# A minibinder against a YCII-related domain

The starting design was a 94-residue minibinder built from strands and helices, and it had no reliably predicted position on its target, a YCII-related domain-containing protein from Actinomycetes.

Target sequence: MREWWFTLYPEARPTAEQSDRFCGSDVLASGEIGWEQDPNGVCFPCTVAAPSLEDAVTWAAHRLRQETGVHIARVEIEMKMFD

Starting design: SRMRFTFEFSDGSSIVIVRAEESEIARVVITDADGKVEPILIPKEEARSLMDNIVDEAEAGGIDVNLTVELFEGEDENGEPVTEETEEFRKRRN

Predicted starting complex, target first:
Amino acid sequence: MREWWFTLYPEARPTAEQSDRFCGSDVLASGEIGWEQDPNGVCFPCTVAAPSLEDAVTWAAHRLRQETGVHIARVEIEMKMFD
Amino acid sequence: SRMRFTFEFSDGSSIVIVRAEESEIARVVITDADGKVEPILIPKEEARSLMDNIVDEAEAGGIDVNLTVELFEGEDENGEPVTEETEEFRKRRN
Repeated sequence: MREWWFTLYPEARPTAEQSDRFCGSDVLASGEIGWEQDPNGVCFPCTVAAPSLEDAVTWAAHRLRQETGVHIARVEIEMKMFD
Repeated sequence: SRMRFTFEFSDGSSIVIVRAEESEIARVVITDADGKVEPILIPKEEARSLMDNIVDEAEAGGIDVNLTVELFEGEDENGEPVTEETEEFRKRRN
């Protein structure tokens, strides 16, 4: 089992209702899926333990959608863990 | 749902892998450093092995690679749900 670090980028800016649902969700409490906001928009930094990258991304995107209704369009993954 | 994995290498080449969760076949598009493109279809398990090998080499410091993943969900511009049936039957041959 390895730990994957990646960021989910939503298809559209989350609505206020979706943001409220995220803040009340178990996923936020566990720390696996976060929320980051800057002038460019909202994204979801993730730290997920899974057998593969595909499993980690699938789980995170599914959980976020399930808990909040936010659809994810893009993921950025940090592959350069070493200098 | 579908995922598109884009691996970009330091020499300008790339490998793009598109997988649907329910599909046993992955579409892989290989672009070499000169920009020549080769699309192929491989078994889902071979695509997973390819990605695992790239990740392993990147972690060992043997190659520089940038990975971007894009996700496609089932509802599109018309509000139609995108399902296995919709994807495979209605527009496949047309």

All structures and effects on binding were computed from a model's view of the interface, and none was measured. Each variant was made from the best design so far, called the reference, and compared with it.

## The binder's sheet and first helix

The first variant changed phenylalanine 5 to tyrosine in the binder's first strand and glutamate 59 to aspartate in its first helix. Neither original residue had a known partner on the target. With these changes, the binder's predicted hold loosened. Its placement remained uncertain, and the effects of the added hydroxyl and the shorter acid could not be separated.

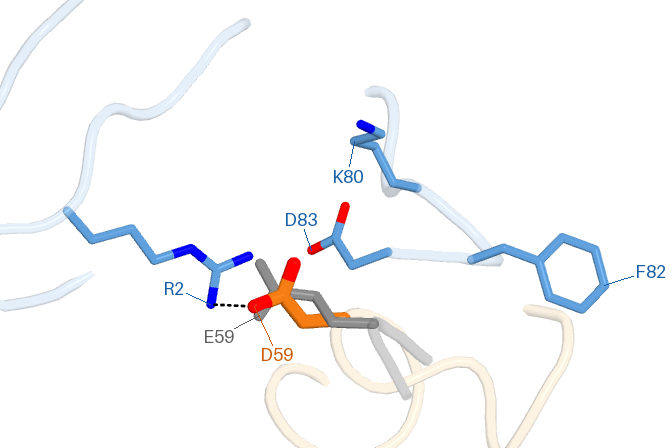
Glutamate 59 to aspartate near target Arg2, Lys80, Phe82 and Asp83, with the old side chain in gray, the new one in orange and target residues in blue. The close-ups each come from a single predicted structure, whose polar contacts are dashed; a bond that most other predictions lack is treated as absent in the text.

Isoleucine 40 to valine trimmed a fourth-strand side chain that had no assignable contacts. This variant ranked about level with the reference for predicted binding. It too lacked a dependable pose, and the change was not kept.

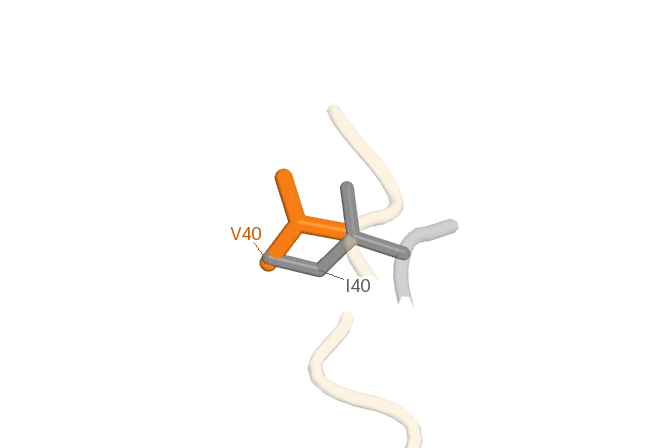
Isoleucine 40 to valine, with no target residue close enough to be drawn.

Alanine 58 to leucine enlarged a first-helix residue whose target neighbors were unknown. The variant was expected to bind about as tightly as the reference. The extra hydrophobic bulk did not settle the binder's position, and alanine stayed.

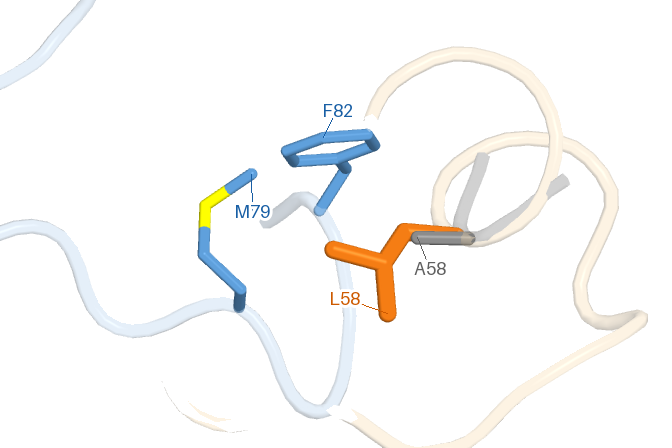
Alanine 58 to leucine near target Met79 and Phe82.

In the same helix, arginine 48 to glutamine removed a positive charge with no established partner. The binder showed a predicted loss in affinity. The charge may have mattered, but no trustworthy pose was available to show how.

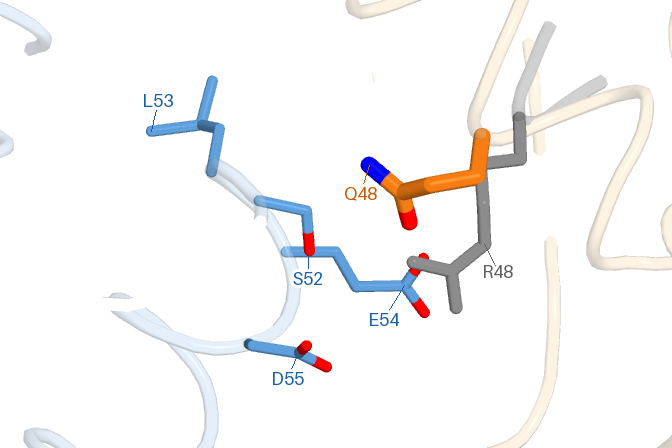
Arginine 48 to glutamine near target Ser52, Leu53, Glu54 and Asp55.

Leucine 67 to glutamate put an acid in the fifth strand, where the leucine's contacts were undefined. The modelled grip on the target weakened. Charged groups are costly to bury, although with the binder still unplaced this explanation was only a possibility.

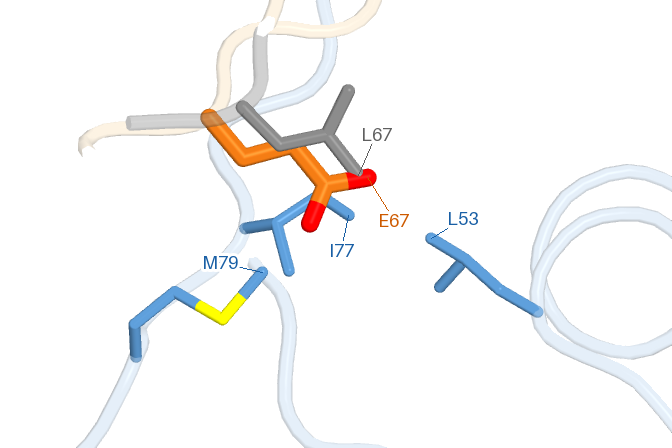
Leucine 67 to glutamate near target Leu53, Ile77 and Met79.

The next variant combined phenylalanine 5 to leucine with arginine 19 to glycine, in the first and second strands. Neither residue had identifiable contacts. It ranked below the reference for predicted binding and gave no credible arrangement. Glycine tends to destabilize strands, but the loss of the aromatic ring could equally have contributed.

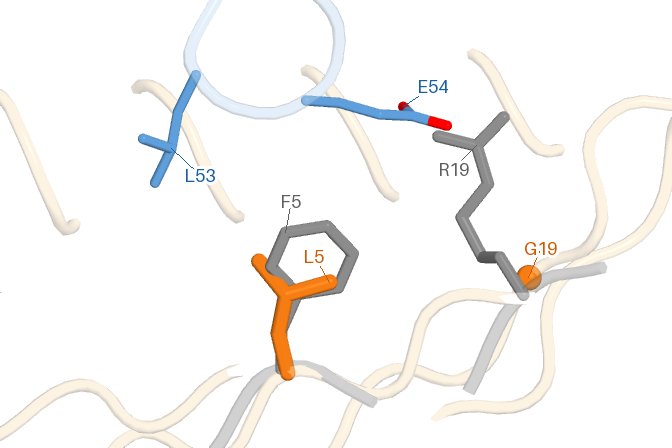
Phenylalanine 5 to leucine and arginine 19 to glycine near target Leu53 and Glu54.

Arginine 19 to tyrosine was then paired with methionine 51 to arginine in the first helix, again at positions without known partners. Weaker binding was predicted. The complex remained too uncertain to attribute this to either change.

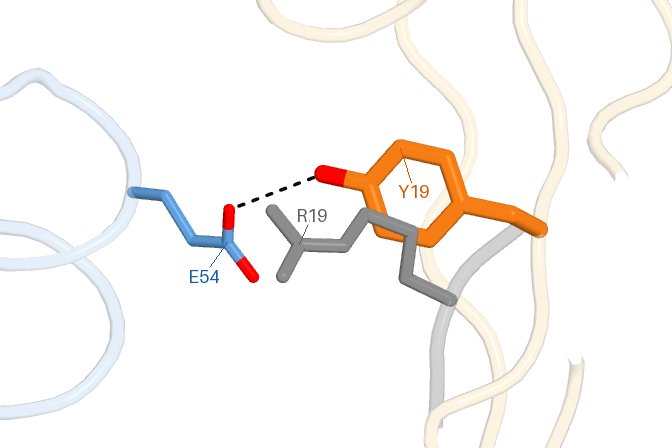
Arginine 19 to tyrosine near target Glu54.

Arginine 19 to glutamate reversed that residue's charge, while valine 65 to alanine shrank a fifth-strand side chain. Neither had been placed against the target. Computed affinity fell, and no clear pose emerged. All three variants lacking Arg19 had now fared worse, though each carried a second change.

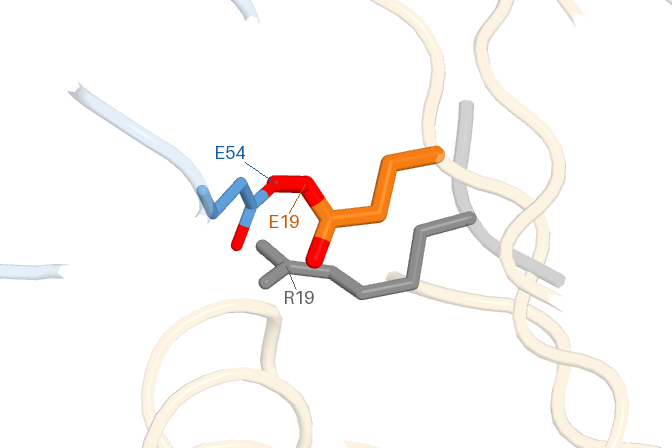
Arginine 19 to glutamate near target Glu54.

Alanine 58 to valine returned to a helix position whose contacts were still unknown. The predicted hold was essentially unchanged. Like leucine, valine left the placement unresolved, and the starting design remained the reference.

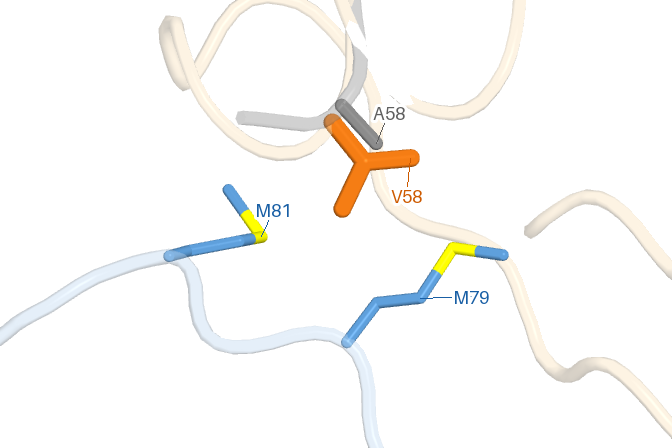
Alanine 58 to valine near target Met79 and Met81.

## The fifth strand and surrounding positions

Leucine 67 to valine in the fifth strand was combined with arginine 90 to leucine in the second helix. Neither old residue had defined contacts. This variant ranked far above the reference for predicted binding and took its place.

The binder now had a confident pose. Its Val67 formed a backbone-to-backbone hydrogen bond with target Ile77 and lay against target Ile77 and Met79, while its Leu90 made no persistent contact. Valine branches close to the backbone and favors strands, so it may have supported pairing with the target's strand more readily than leucine or glutamate. An indirect contribution from Leu90 could not be excluded.

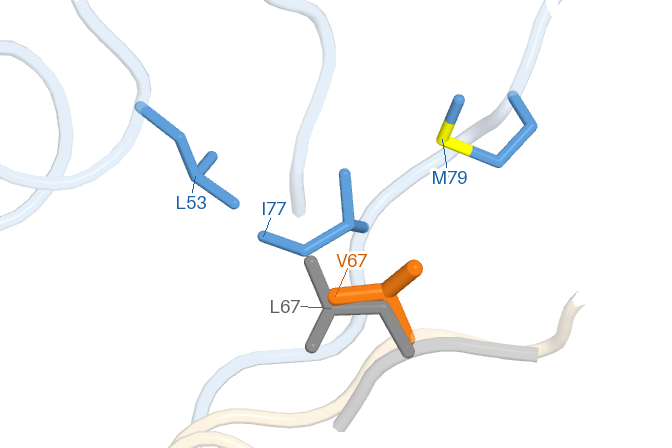
Leucine 67 to valine near target Leu53, Ile77 and Met79.

Methionine 3 to tyrosine altered a first-strand residue that rested against Val57 in a target helix. The variant was expected to bind more weakly than the reference. Tyrosine met target Thr58 instead of Val57, suggesting that the rigid ring could not reproduce the fit of the flexible methionine.

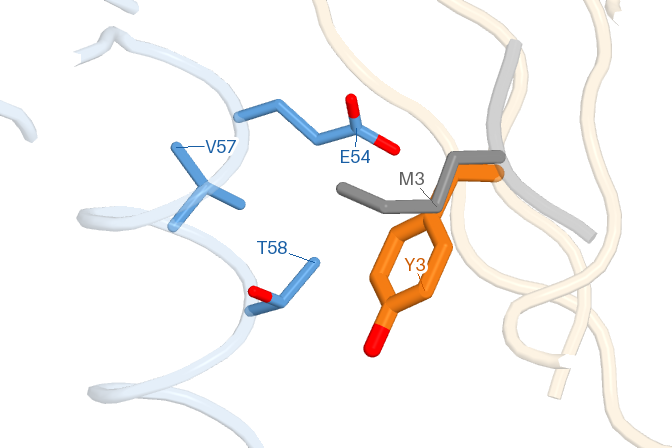
Methionine 3 to tyrosine near target Glu54, Val57 and Thr58.

Valine 55 to isoleucine and valine 67 to leucine were made together. In the binder's first helix, Val55 had touched target Trp4 and Met79, while Val67 had its backbone bond to target Ile77 and contacts with Ile77 and Met79. A large loss in affinity was predicted.

Ile55 kept its partners and also reached target Leu53. Leu67 retained the side-chain contacts but lost the backbone bond. Elsewhere, binder Phe5 left target Leu53 and binder Leu71 met target Val57. The added bulk may have displaced the strand, which agreed with a preference for valine at 67, although neither change was isolated.

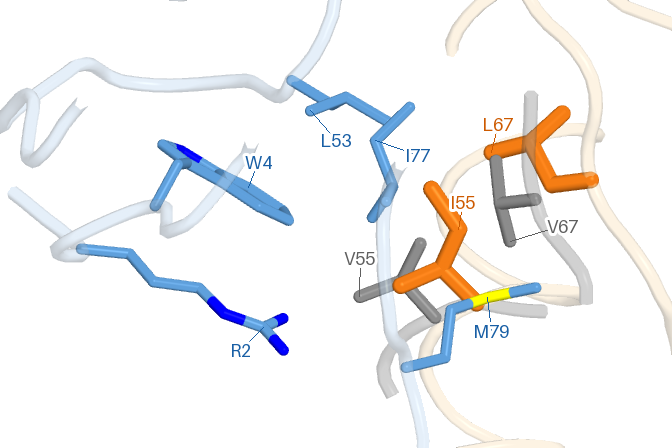
Valine 67 to leucine and valine 55 to isoleucine near target Arg2, Trp4, Leu53, Ile77 and Met79.

Threonine 68 to valine changed a fifth-strand residue that only grazed target Val75 and Glu76. The predicted hold tightened, and this variant became the reference. Val68 settled against target Arg74. Exchanging a hydroxyl for a methyl preserved the branched shape and probably offered a better surface for the hydrocarbon portion of the arginine.

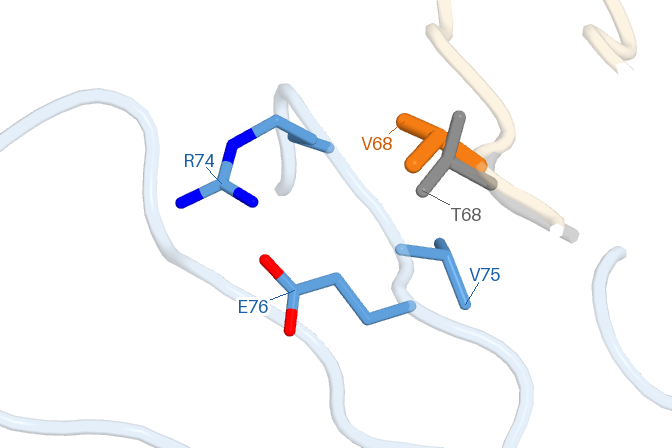
Threonine 68 to valine near target Arg74, Val75 and Glu76.

## The first helix and its neighbors

Valine 55 to arginine replaced the side chain lying against target Trp4 and Met79. The variant ranked far below the reference for predicted binding, and the binder no longer had a reliable pose. A long, charged residue was probably incompatible with this hydrophobic site. The earlier isoleucine variant was also consistent with limited room there.

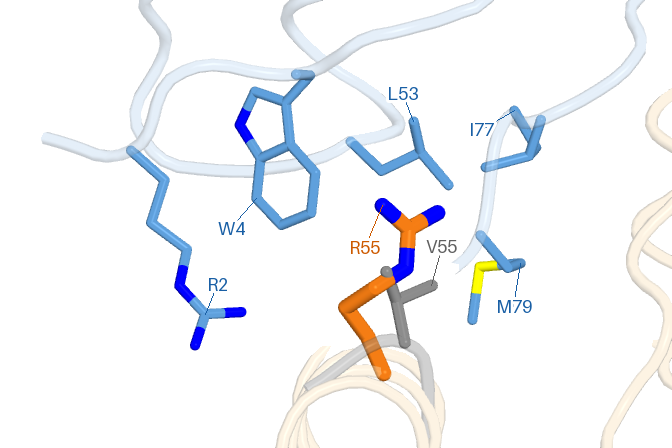
Valine 55 to arginine near target Arg2, Trp4, Leu53, Ile77 and Met79.

Arginine 19 to phenylalanine was combined with glutamate 59 to methionine. Binder Arg19 had formed a salt bridge with target Glu54. Binder Glu59 had formed one with target Arg2, touched target Met79 and Lys80, and hydrogen-bonded to the Lys80 backbone. Much weaker binding was predicted.

Phe19 scarcely reached target Glu54, and Met59 lay against target Arg2, Met79 and Phe82 without the polar bonds. Binder Arg48 also lost its salt bridge to target Asp55, and binder Asp52 lost contact with target Trp4 and Ser52. Nonpolar contact apparently could not replace the charge pairs, though the share of each change was unknown.

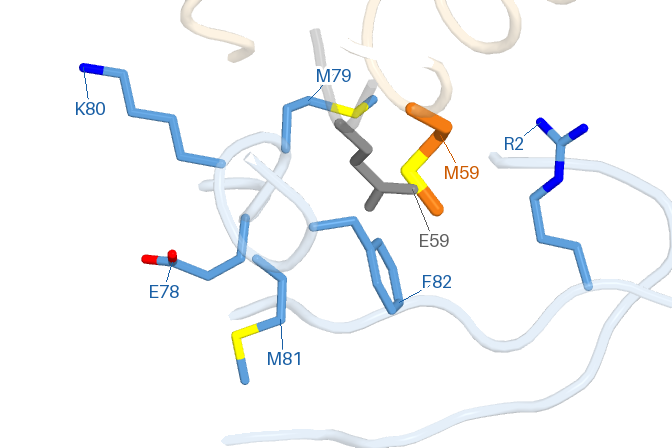
Glutamate 59 to methionine near target Arg2 and the stretch from Glu78 to Phe82.

Arginine 48 to histidine replaced a residue that formed salt bridges with target Glu54 and Asp55. The binder showed a predicted gain in affinity, and the change was carried forward.

His48 gave up both bridges but fitted against target Ser52 and Glu54, with a hydrogen bond to Glu54. Binder Met3 gained contact with target Thr58, and binder Arg19 added packing against target Glu54. The compact ring may have allowed closer seating at the start of the target helix. Glutamine, which has no ring, had fared worse here, although in a binder without a settled pose.

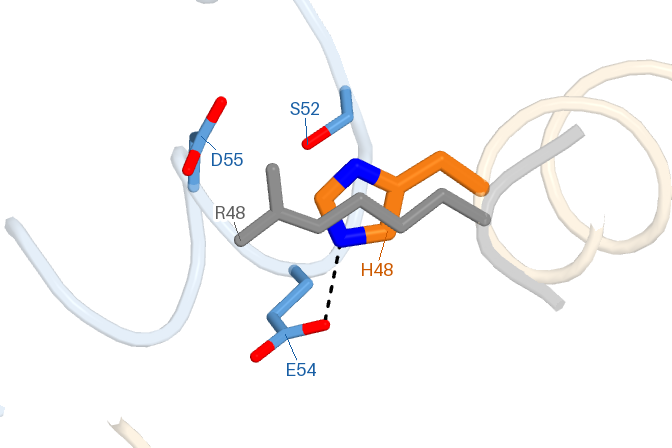
Arginine 48 to histidine near target Ser52, Glu54 and Asp55.

## The loop beyond the fifth strand

Glutamate 73 to histidine changed a loop residue that formed a salt bridge with target Arg65. The predicted hold stayed about the same. His73 instead made a hydrogen bond to the backbone of target Ile72, so one polar contact may have compensated for the other. Glutamate was retained.

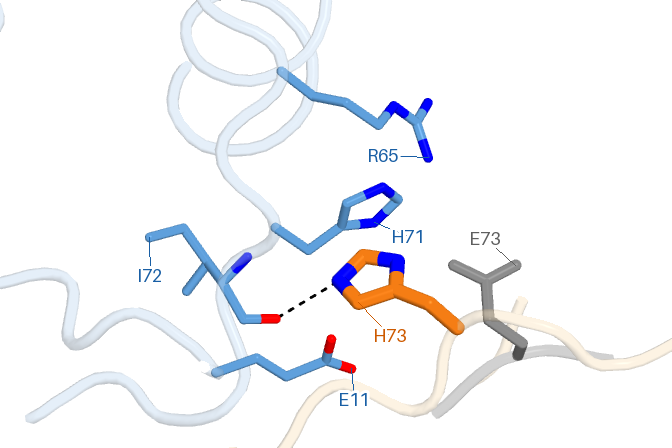
Glutamate 73 to histidine near target Glu11, Arg65, His71 and Ile72.

## The interface as a whole

The best design carried four changes: arginine 48 to histidine, leucine 67 to valine, threonine 68 to valine and arginine 90 to leucine. It ranked far above the start for predicted binding, and its interface was modelled with confidence.

Final design: SRMRFTFEFSDGSSIVIVRAEESEIARVVITDADGKVEPILIPKEEAHSLMDNIVDEAEAGGIDVNVVVELFEGEDENGEPVTEETEEFLKRRN

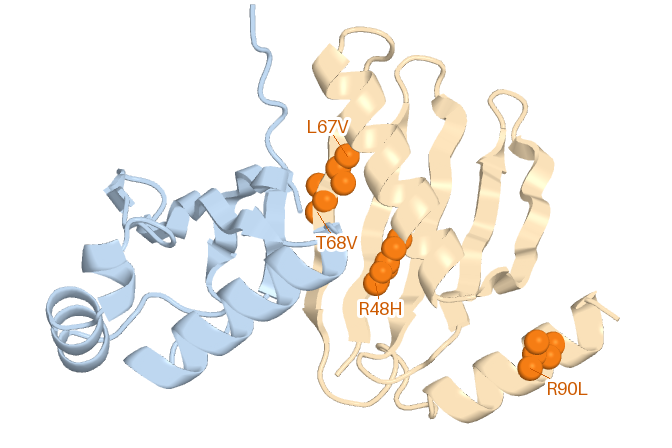
The whole final complex, with the target in pale blue, the binder in pale orange and side chains that differ from the start as orange spheres.

The predictions favored a binder that paired with the target's strand, with backbone bonds from binder Val67, Val69 and Leu71 to target Ile77, Val75 and Ala73, respectively. Valine was preferred to threonine at 68, beside target Arg74. It also appeared to suit position 67, though it was never introduced alone.

Hydrophobic contacts flanked this pairing. Binder Val55 met target Trp4 and Met79, and binder Ala58 also touched Met79. Binder Phe5 lay on target Leu53 and Glu54, and the flexible binder Met3 on target Val57 and Thr58.

Around these, the favored design presented complementary polar groups. Binder Asp56 and Glu59 paired with target Arg2, binder Arg19 and His48 engaged target Glu54, and binder Asp52 hydrogen-bonded to the backbone of target Leu53. Position 73 accepted either glutamate or histidine.

The predictions argued against arginine at binder position 55, tyrosine at 3, glutamate at 67 and glutamine at 48. On the less direct evidence of paired changes, they also discouraged enlarging the valines at 55 and 67 or removing the charges at 19 and 59.